# Reshaping an antibody against a KilAC domain protein

The surface our antibody covers is a patchwork: a helical face mixing charged and greasy side chains, a few strands beside it, and a loop with an exposed backbone. It belongs to a phage antirepressor KilAC domain-containing protein from Gammaproteobacteria, possibly represented here by one domain.

Target: PKAPKAAFVDHYVDVGTSKSLRETAKILKMPEKAMIERLIEDRLLFRQSGKLLPFASEKVKPLFTVKTGTAECGHNYTQTRVTAEGMRFIAEQYATELML

Starting antibody Fv: VH: QVQLPESGPRLVKPSETLSLTCSVSGESISNDDYLWTWIRQHPGKGLEWIGNIKSDGKTWYSPSLKTRLTISIDTSKNQFYLRLNSATAADTAVYYCARVVQRIDYFGDETDTIDVWGQGTTVTVSS VL: DIVMTQSPLSLPVTPGEPASISCRSSQSVVDDNDHSLLDWYLQKPGQSPQLLIYLADKRESGVPDRFSGSGSGTYFTLKISRVEAEDVGVYYCMQMLRTPATFGQGTKVEIK

Structure prediction before any mutation:
Amino acid sequence: PKAPKAAFVDHYVDVGTSKSLRETAKILKMPEKAMIERLIEDRLLFRQSGKLLPFASEKVKPLFTVKTGTAECGHNYTQTRVTAEGMRFIAEQYATELML
Amino acid sequence: QVQLPESGPRLVKPSETLSLTCSVSGESISNDDYLWTWIRQHPGKGLEWIGNIKSDGKTWYSPSLKTRLTISIDTSKNQFYLRLNSATAADTAVYYCARVVQRIDYFGDETDTIDVWGQGTTVTVSS
Amino acid sequence: DIVMTQSPLSLPVTPGEPASISCRSSQSVVDDNDHSLLDWYLQKPGQSPQLLIYLADKRESGVPDRFSGSGSGTYFTLKISRVEAEDVGVYYCMQMLRTPATFGQGTKVEIK
């Protein structure tokens, strides 16, 4: 059925279904640096002060989430993570070029 | 270049308060990218973390010291401070202040590392 | 608390020879992002500690490439491919994943 965004939307930030960029590269068996470079080149992510952040466009929004928190030592962090839809997109878009 | 000289009395009597100052130069202590830390080195026992402070005054203390410990910051003087009440001989050590920096890897993931240490100041707790 | 245990505690070396120092943690020092939060410091005689390696295997800027770190989880190694006289001092491993941050006991490297 077409319950398309329901399961995903109902659980907000979903650490259990989202993966880090490092995990994504491992799961998809892509070279980590090449995957990142392609995501930047295709304007899905950009660098700001060393951090990788997703563009705010409607195309990009469903592909990534941003996790925030505070480490035990007190410093704040942010992390871009890949959603299930993002994982599928990256696999479909770059498999021929990057998966060996 | 960032420097973190420590200063304060070298001799403290038992039961009195150990007080130290870290004077930061070459960097603003108000910079949100850093945490500021105290570490001590006991004779023959090695290094022990004491606690961290942010520019907004929030602190994180070693559980073994927290009941006696106050770390504070004065951003207008570019200094942060260590106060350890009820000193005993076990508090005899070289005290270092240091900077915690956020490292960001190629994936944008953040980690913390102590990258700059002060020169250290020896404090002896003795009658 | 995470206990960090170094071996050996004393390491006499001949200049030009390799050296290896191990560090074990009582619990994993891997964060949620698969980082091994294990740092190595060198304290040369009469000096304060200086950072050599962070994230188990990343050299700090200005550290010679004869120093290398490896390992993951609970077991880590610092290697010096060819020891030089300036490498003498006490080496410490440290974790900052869990409060309190903790250090190994130190490994004293000296020229024999």

Every structure, gain and loss below is a computational estimate, not a measurement. Antibody residues carry a VH or VL label and are numbered sequentially along each chain; unlabelled residues are the target's.

Initially, CDR-H3 stretches from the helical face around Arg22 and Ile36 to the strands at His75 and Gln79. CDR-H1, CDR-H2 and CDR-L3 gather around Glu72, Cys73 and Gly74, while CDR-L1 reaches Lys26. Each round is compared with the working design, the best so far.

## Round 1

Glutamate goes in place of VH Tyr106, which rests on Lys33, Ile36 and Arg47, and histidine in place of VH Asp109, which hydrogen-bonds to Gln79. Upon these CDR-H3 changes, the complex is predicted to form less readily.

VH Glu106 retains only a backbone hydrogen bond to Arg47, and VH His109 turns to Glu32. Nearby positive charges apparently cannot compensate for the lost ring.

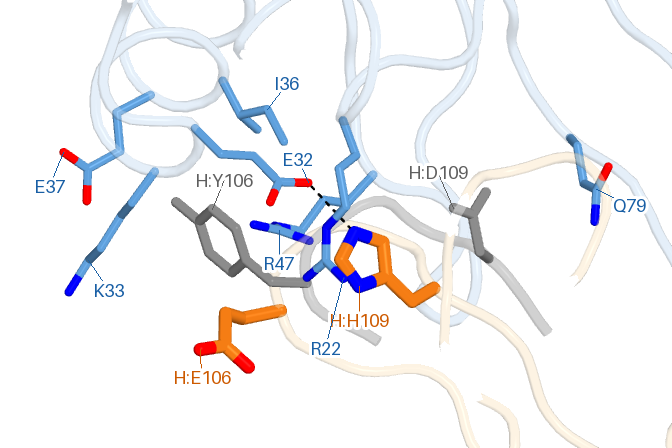
VH Tyr106Glu and Asp109His near Ile36, Arg47 and Gln79, with old side chains gray, new ones orange and target residues blue. These views use one predicted model apiece and draw its polar contacts as dashes; the text follows the consensus of the predictions, so the two can differ.

## Round 2

Consider methionine in place of VH Tyr106, leucine in place of VH Phe107 (against Leu21, Arg22, Glu32 and Ile36), and methionine in place of VL Asp34 (paired with Lys26). Together they tend to worsen predicted binding.

Both VH replacements still reach Ile36, but Leu21 is released and the Lys26 salt bridge disappears. Flexible hydrophobic groups may be poor substitutes for two rings and a charge.

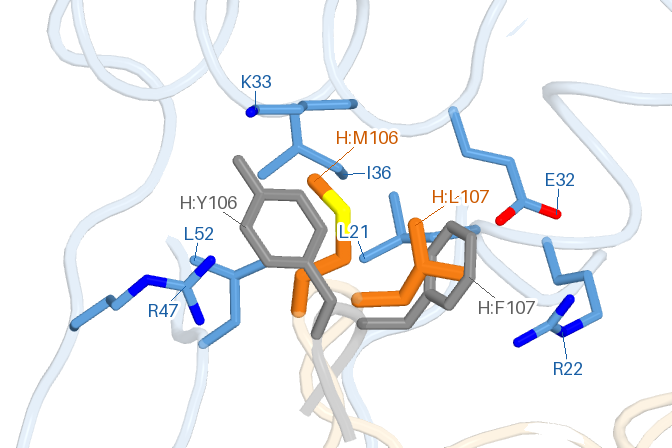
VH Tyr106Met and Phe107Leu beside Leu21, Lys33 and Ile36.

## Round 3

We put asparagine in place of VH Gln102, which contacts His75 and the Asn76 backbone; aspartate in place of VL His35, which grazes Arg22; and isoleucine in place of VL Thr99, which hydrogen-bonds to Glu72. In the model, this renders the antibody less sticky.

The shorter VH Asn102 bonds to His75 but misses Asn76, and VL Asp35 finds no steady partner. VL Ile99 swaps one hydrogen bond for packing on Glu72. Lost reach may contribute.

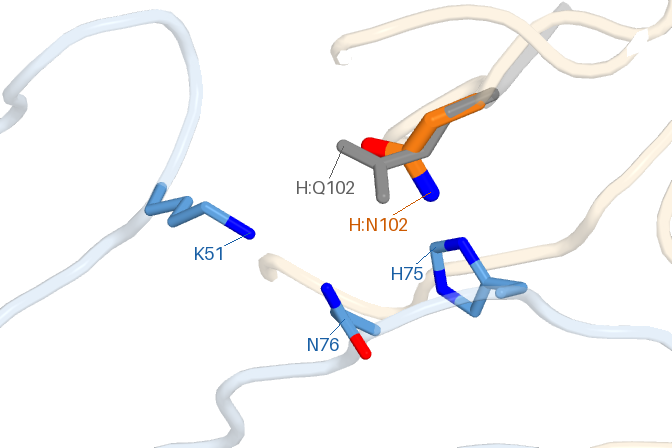
VH Gln102Asn near His75 and Asn76.

## Round 4

This mutant has aspartate in place of VH Asn52, alanine in place of VH Ile104 and serine in place of VH Asp112. The originals bond to the Cys73 backbone, touch Gly50, and contact Cys73 and His75, respectively. Predicted binding is diminished.

Gly50 and His75 stay engaged, but both Cys73 contacts fade. Aspartate lacks asparagine's hydrogen-bond donor, which could explain the lost backbone bond.

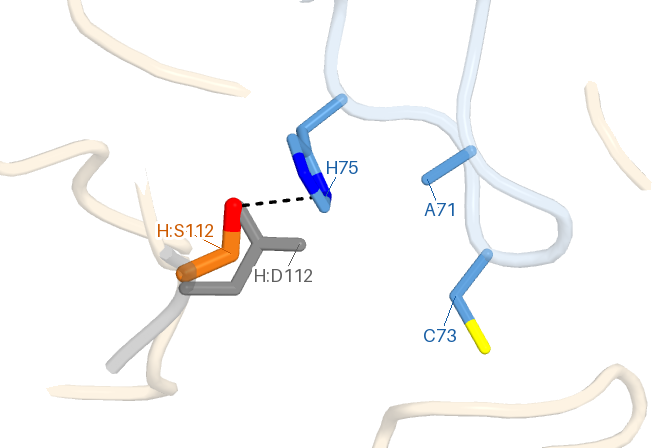
VH Asp112Ser beside Cys73 and His75.

## Round 5

Should we put tryptophan in place of VH Phe107, on the helical face, and serine in place of VH Thr111, which has no steady contact, recognition is expected to deteriorate.

The larger ring adds Lys33 and a hydrogen bond to Glu32 but leaves Leu21, while VH Ser111 stays unengaged. These contacts do not clearly explain the decline.

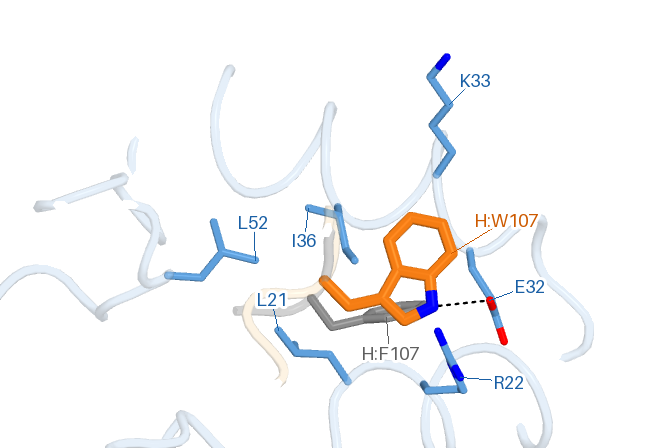
VH Phe107Trp among Leu21, Glu32, Lys33 and Ile36.

## Round 6

Methionine goes in place of VH Asp105, the salt-bridge partner of Arg22; glycine in place of VH Tyr106, over Ile36; and asparagine in place of VL Leu97, which skims Glu72. Upon these changes, the modelled complex forms far less readily.

No reliable bound arrangement emerges. Removing a charge pair and its neighboring ring plausibly unmoors CDR-H3.

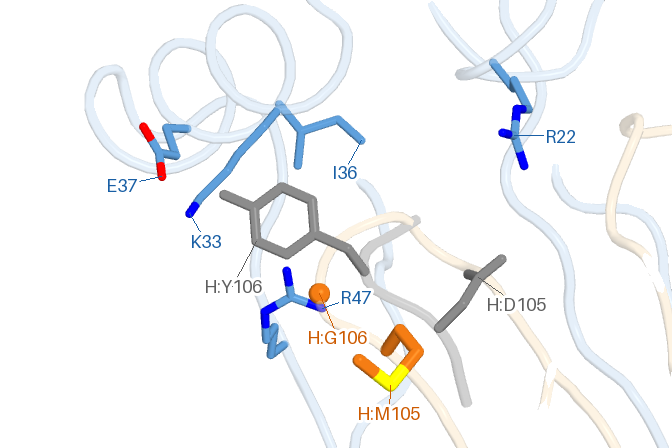
VH Asp105Met and Tyr106Gly with Arg22, Ile36 and Arg47.

## Round 7

Consider tyrosine in place of VH Ile104 (on Gly50), aspartate in place of VH Phe107 (on the helical face), and isoleucine in place of VL Thr99 (bonded to Glu72). The trio tends to improve predicted binding, and all three enter the working design.

VH Tyr104 spreads across Ser49, Gly50 and Lys51. VH Asp107 pairs with Arg22, despite sitting near the like-charged Glu32, and VL Ile99 covers Glu72 and Cys73. Broader packing and the new charge pair may outweigh a lost salt bridge from VH Glu110 to Lys51, though no single change can claim the credit.

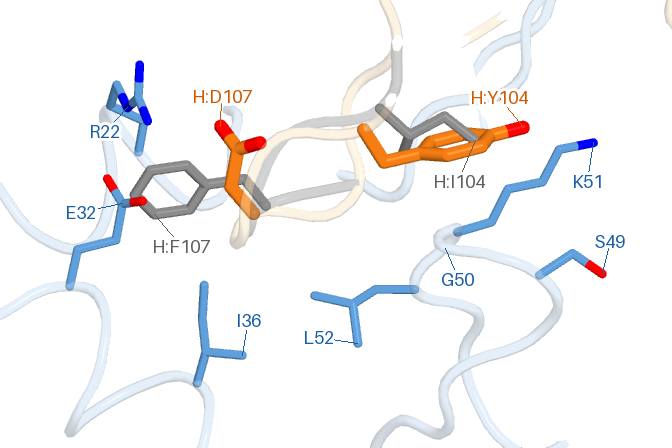
VH Ile104Tyr and Phe107Asp near Arg22, Glu32, Gly50 and Lys51.

## Round 8

Next come aspartate in place of VH Tyr104, which covers Ser49 to Lys51, and arginine in place of VL Ile99, which covers Glu72 and Cys73. In the model, they render the antibody much less sticky.

The antibody cannot be placed with confidence. Each new charge has an opposite one nearby, so packing may matter more here than charge matching.

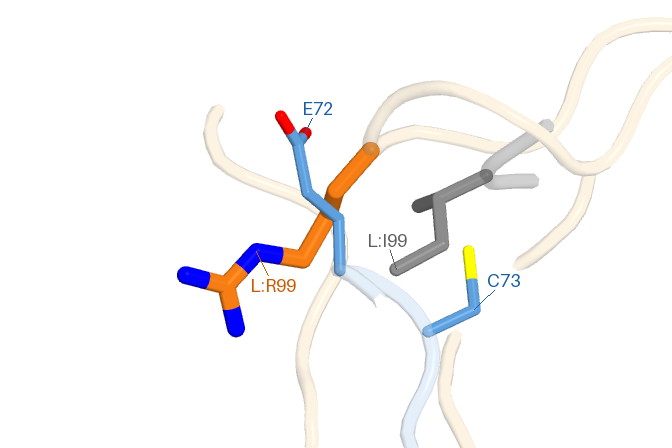
VL Ile99Arg with Glu72 and Cys73.

## Round 9

This mutant carries lysine in place of VH Asp107, Arg22's partner; leucine in place of VL Asn33, which brushes Gln79 and its surroundings; and serine in place of VL Ile99, on Glu72 and Cys73. Computed binding is sharply diminished.

VH Lys107 pairs with Glu32 but crowds Arg22 with positive charge, and VH Asp105 loses its bridge there. VL Leu33 gains packing, while VL Ser99 lets go of Cys73. Disruption around Arg22 is a likely cost.

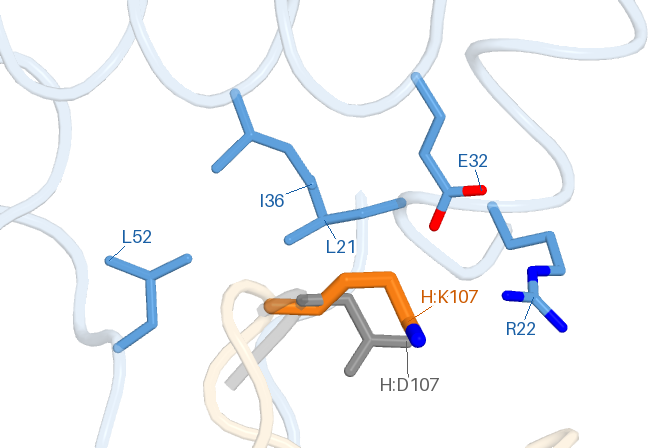
VH Asp107Lys between Arg22 and Glu32.

## Round 10

Should we put leucine in place of VH Tyr106, on Lys33, Ile36 and Arg47, and lysine in place of VH Asp107, paired with Arg22, predicted recognition will deteriorate badly.

VH Leu106 no longer packs against Arg47. The lysine again bridges to Glu32 while VH Asp105 parts from Arg22. Although VL Asp34 picks up that arginine, the repeat suggests a positive charge fits poorly here.

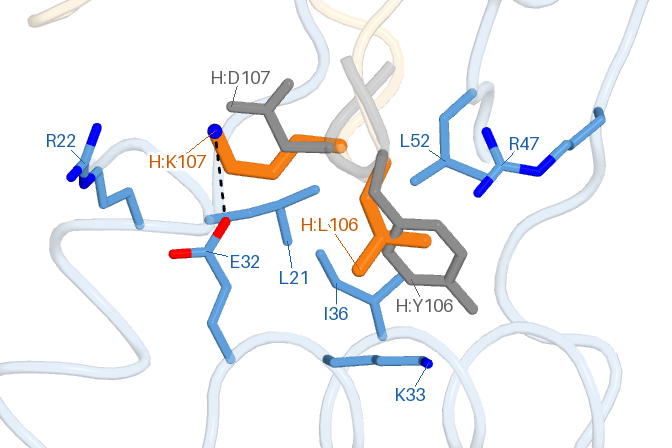
VH Tyr106Leu and Asp107Lys near Arg22, Glu32 and Arg47.

## Round 11

Threonine goes in place of three VH residues: Trp60 (on Cys73 and Gly74), Gln102 (on His75 and Asn76) and Glu110 (on Tyr77). Upon this triple change, the complex is expected to form less readily.

VH Thr60 bonds to the Cys73 backbone and VH Thr102 to His75, but VH Thr110 touches nothing consistently. The shorter side chains probably cover too little.

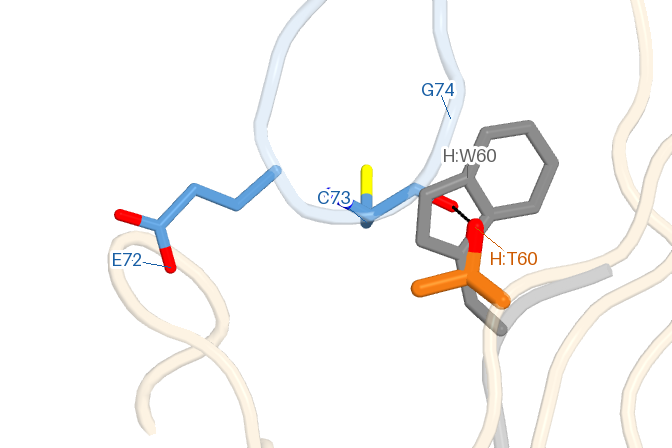
VH Trp60Thr beside Cys73 and Gly74.

## Round 12

Consider glutamine in place of VH Leu35, which lies along Cys73, Gly74 and His75, and asparagine in place of VH Tyr106, over Ile36. The pair tends to worsen predicted binding greatly.

Each amide-bearing residue is left with just a hydrogen bond involving backbone, and VH Asn52 loses its bond to Cys73. Stripping packing from two separate patches is the likely problem.

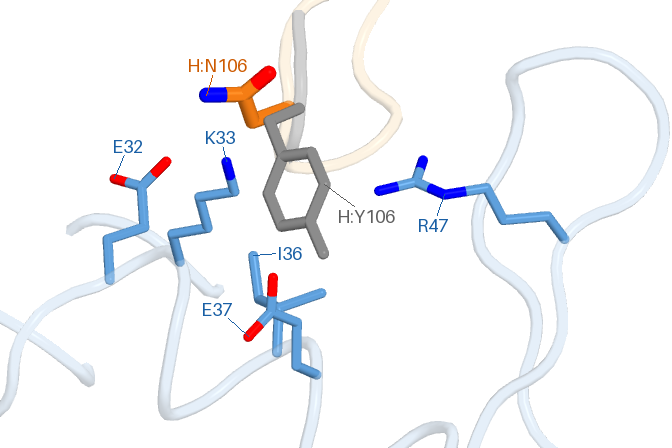
VH Tyr106Asn near Lys33, Ile36 and Arg47.

## Round 13

We try histidine in place of VH Trp60, against Cys73 and Gly74, and isoleucine in place of VH Asp109, hydrogen-bonded to Gln79. In the model, this renders the antibody stickier, and both changes join the working design.

VH His60 packs on Cys73 and bonds to its backbone. VH Ile109 leans on Gln79, while VH Glu110 leaves Tyr77 to bond with His75 and Gln79. Threonine at VH 60 made similar contacts in round 11, so the Cys73 bond may be only part of the explanation.

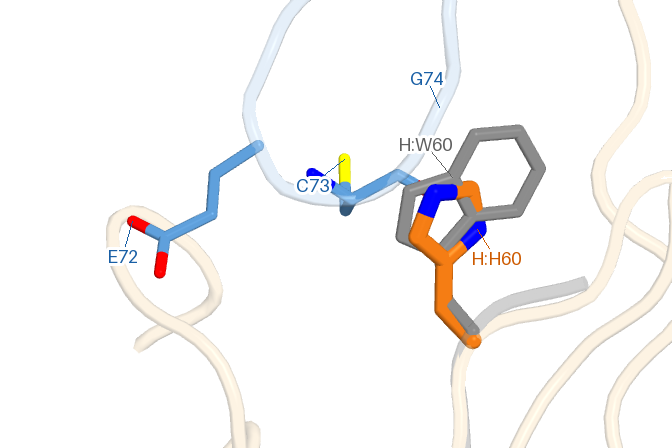
VH Trp60His beside Cys73 and Gly74.

## Round 14

This mutant has glutamate in place of VH Asp105, paired with Arg22, and proline in place of VH Ile109, against Gln79. Predicted binding is greatly diminished.

VH Glu105 keeps the charge yet only grazes Arg22. VH Pro109 still meets Gln79, but VH Glu110 swings away from His75. A longer acid and a stiffer backbone may distort the loop.

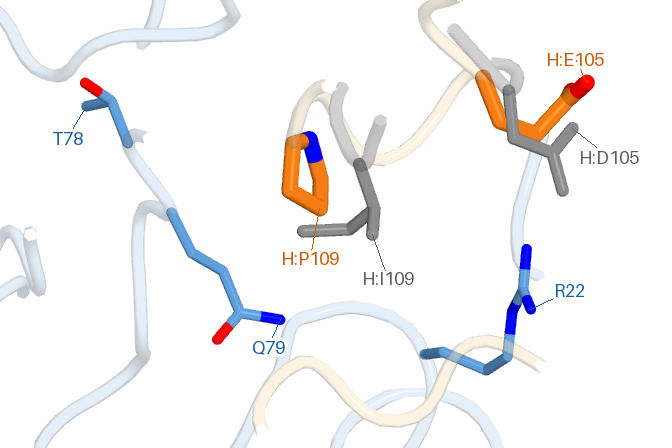
VH Asp105Glu and Ile109Pro with Arg22 and Gln79.

## Round 15

Three VH changes come together: serine in place of Gln102 (on His75), tryptophan in place of Tyr106 (on the helical face), and tyrosine in place of Gly108 (just brushing Leu52 and its neighbors). Should they be made, recognition is expected to deteriorate severely.

The prediction settles on no convincing complex. Two bulkier residues may overfill the space around CDR-H3.

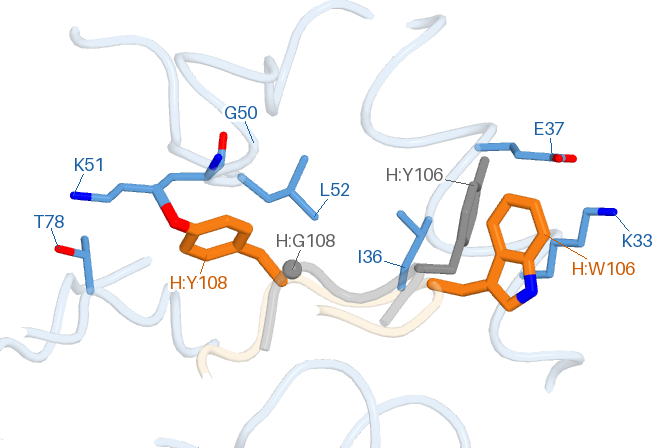
VH Tyr106Trp and Gly108Tyr with Ile36, Lys51 and Leu52.

## Round 16

Glutamine goes in place of VH Tyr104 (on Gly50 and Lys51), asparagine in place of VH Asp112 (on Cys73 and His75), and histidine in place of VL Ile99 (on Glu72 and Cys73). Upon these changes, the modelled complex forms much less readily.

Its geometry is too uncertain to read contacts from. As in round 8, replacing the tyrosine and isoleucine together may remove important packing.

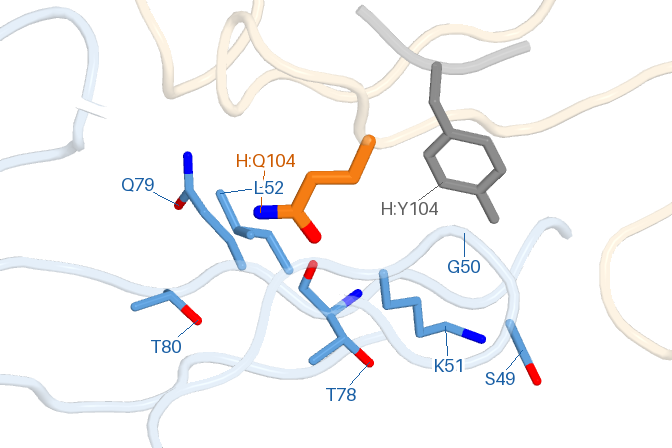
VH Tyr104Gln with Gly50 and Lys51.

## Round 17

Consider alanine in place of VH Gly108 (near Leu52), arginine in place of VL His35 (against Arg22), and histidine in place of VL Arg98 (paired with Glu72). These tend to worsen computed binding substantially.

VH Ala108 reaches Leu52, but VL Arg35 puts positive charge beside Arg22, which loses VH Asp105. VL His98 replaces a salt bridge with a hydrogen bond. Electrostatics plausibly contribute to the drop.

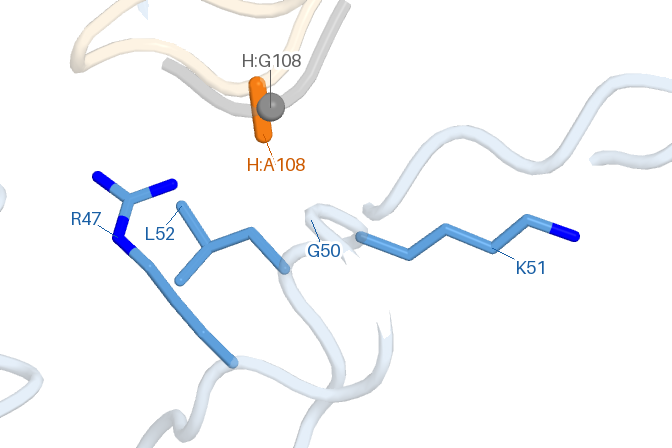
VH Gly108Ala near Arg47 and Leu52.

## Round 18

We put tyrosine in place of VH Gly108, which makes only glancing contacts, and proline in place of VH Asp112, hydrogen-bonded to His75. In the model, this renders the antibody far less sticky.

VH Tyr108 meets Ile36, Arg47 and Leu52, but VH Tyr106 loses Ile36 and Glu37, suggesting the rings compete for room. VH Pro112 keeps the packing without the hydrogen bond.

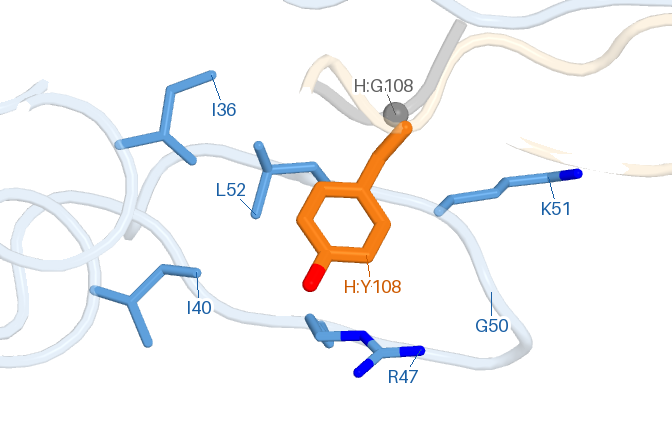
VH Gly108Tyr among Ile36, Arg47 and Leu52.

## The resulting design

The best design comes from round 13, with VH His60, Tyr104, Asp107 and Ile109, plus VL Ile99. Its interface is confidently modelled, and its predicted binding is far better than the starting antibody's.

Final sequence: VH: QVQLPESGPRLVKPSETLSLTCSVSGESISNDDYLWTWIRQHPGKGLEWIGNIKSDGKTHYSPSLKTRLTISIDTSKNQFYLRLNSATAADTAVYYCARVVQRYDYDGIETDTIDVWGQGTTVTVSS VL: DIVMTQSPLSLPVTPGEPASISCRSSQSVVDDNDHSLLDWYLQKPGQSPQLLIYLADKRESGVPDRFSGSGSGTYFTLKISRVEAEDVGVYYCMQMLRIPATFGQGTKVEIK

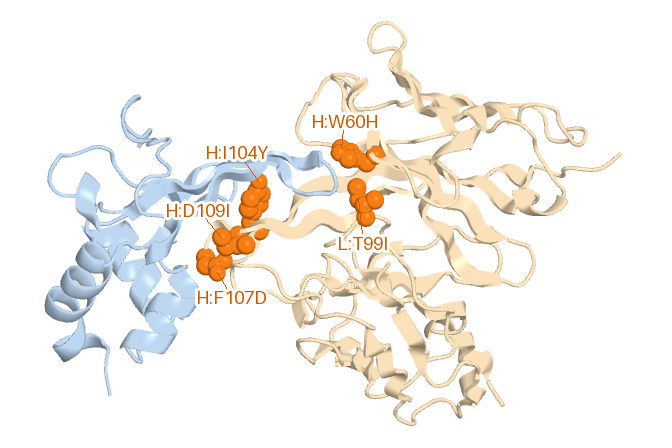
The whole final complex, with the target pale blue, the antibody pale orange and side chains that differ from the start as orange spheres.

## What this target wants

On the helical face, the predictions favor tyrosine at VH 106 over Lys33, Ile36 and Arg47, a short acid at VH 105 for Arg22, and VL Asp34 for Lys26. VH Asp107 is less certain: in the final model it sits near Glu32 without its Arg22 bridge.

Along the strands, they favor a ring at VH 104 against Gly50 and Lys51, isoleucine at VH 109 against Gln79, and VH Gln102, Glu110 and Asp112 around His75.

Around Cys73 and Gly74, they favor backbone hydrogen bonds from VH Asn52, Lys54 and His60, with hydrophobic packing from VH Leu35 and VL Ile99. VL Arg98 supplies the countercharge for Glu72.

They disfavor added positive charge beside Arg22, replacements for VH Gly108, and proline at VH 109 or 112. Because changes always came in groups, each single-position preference remains an inference.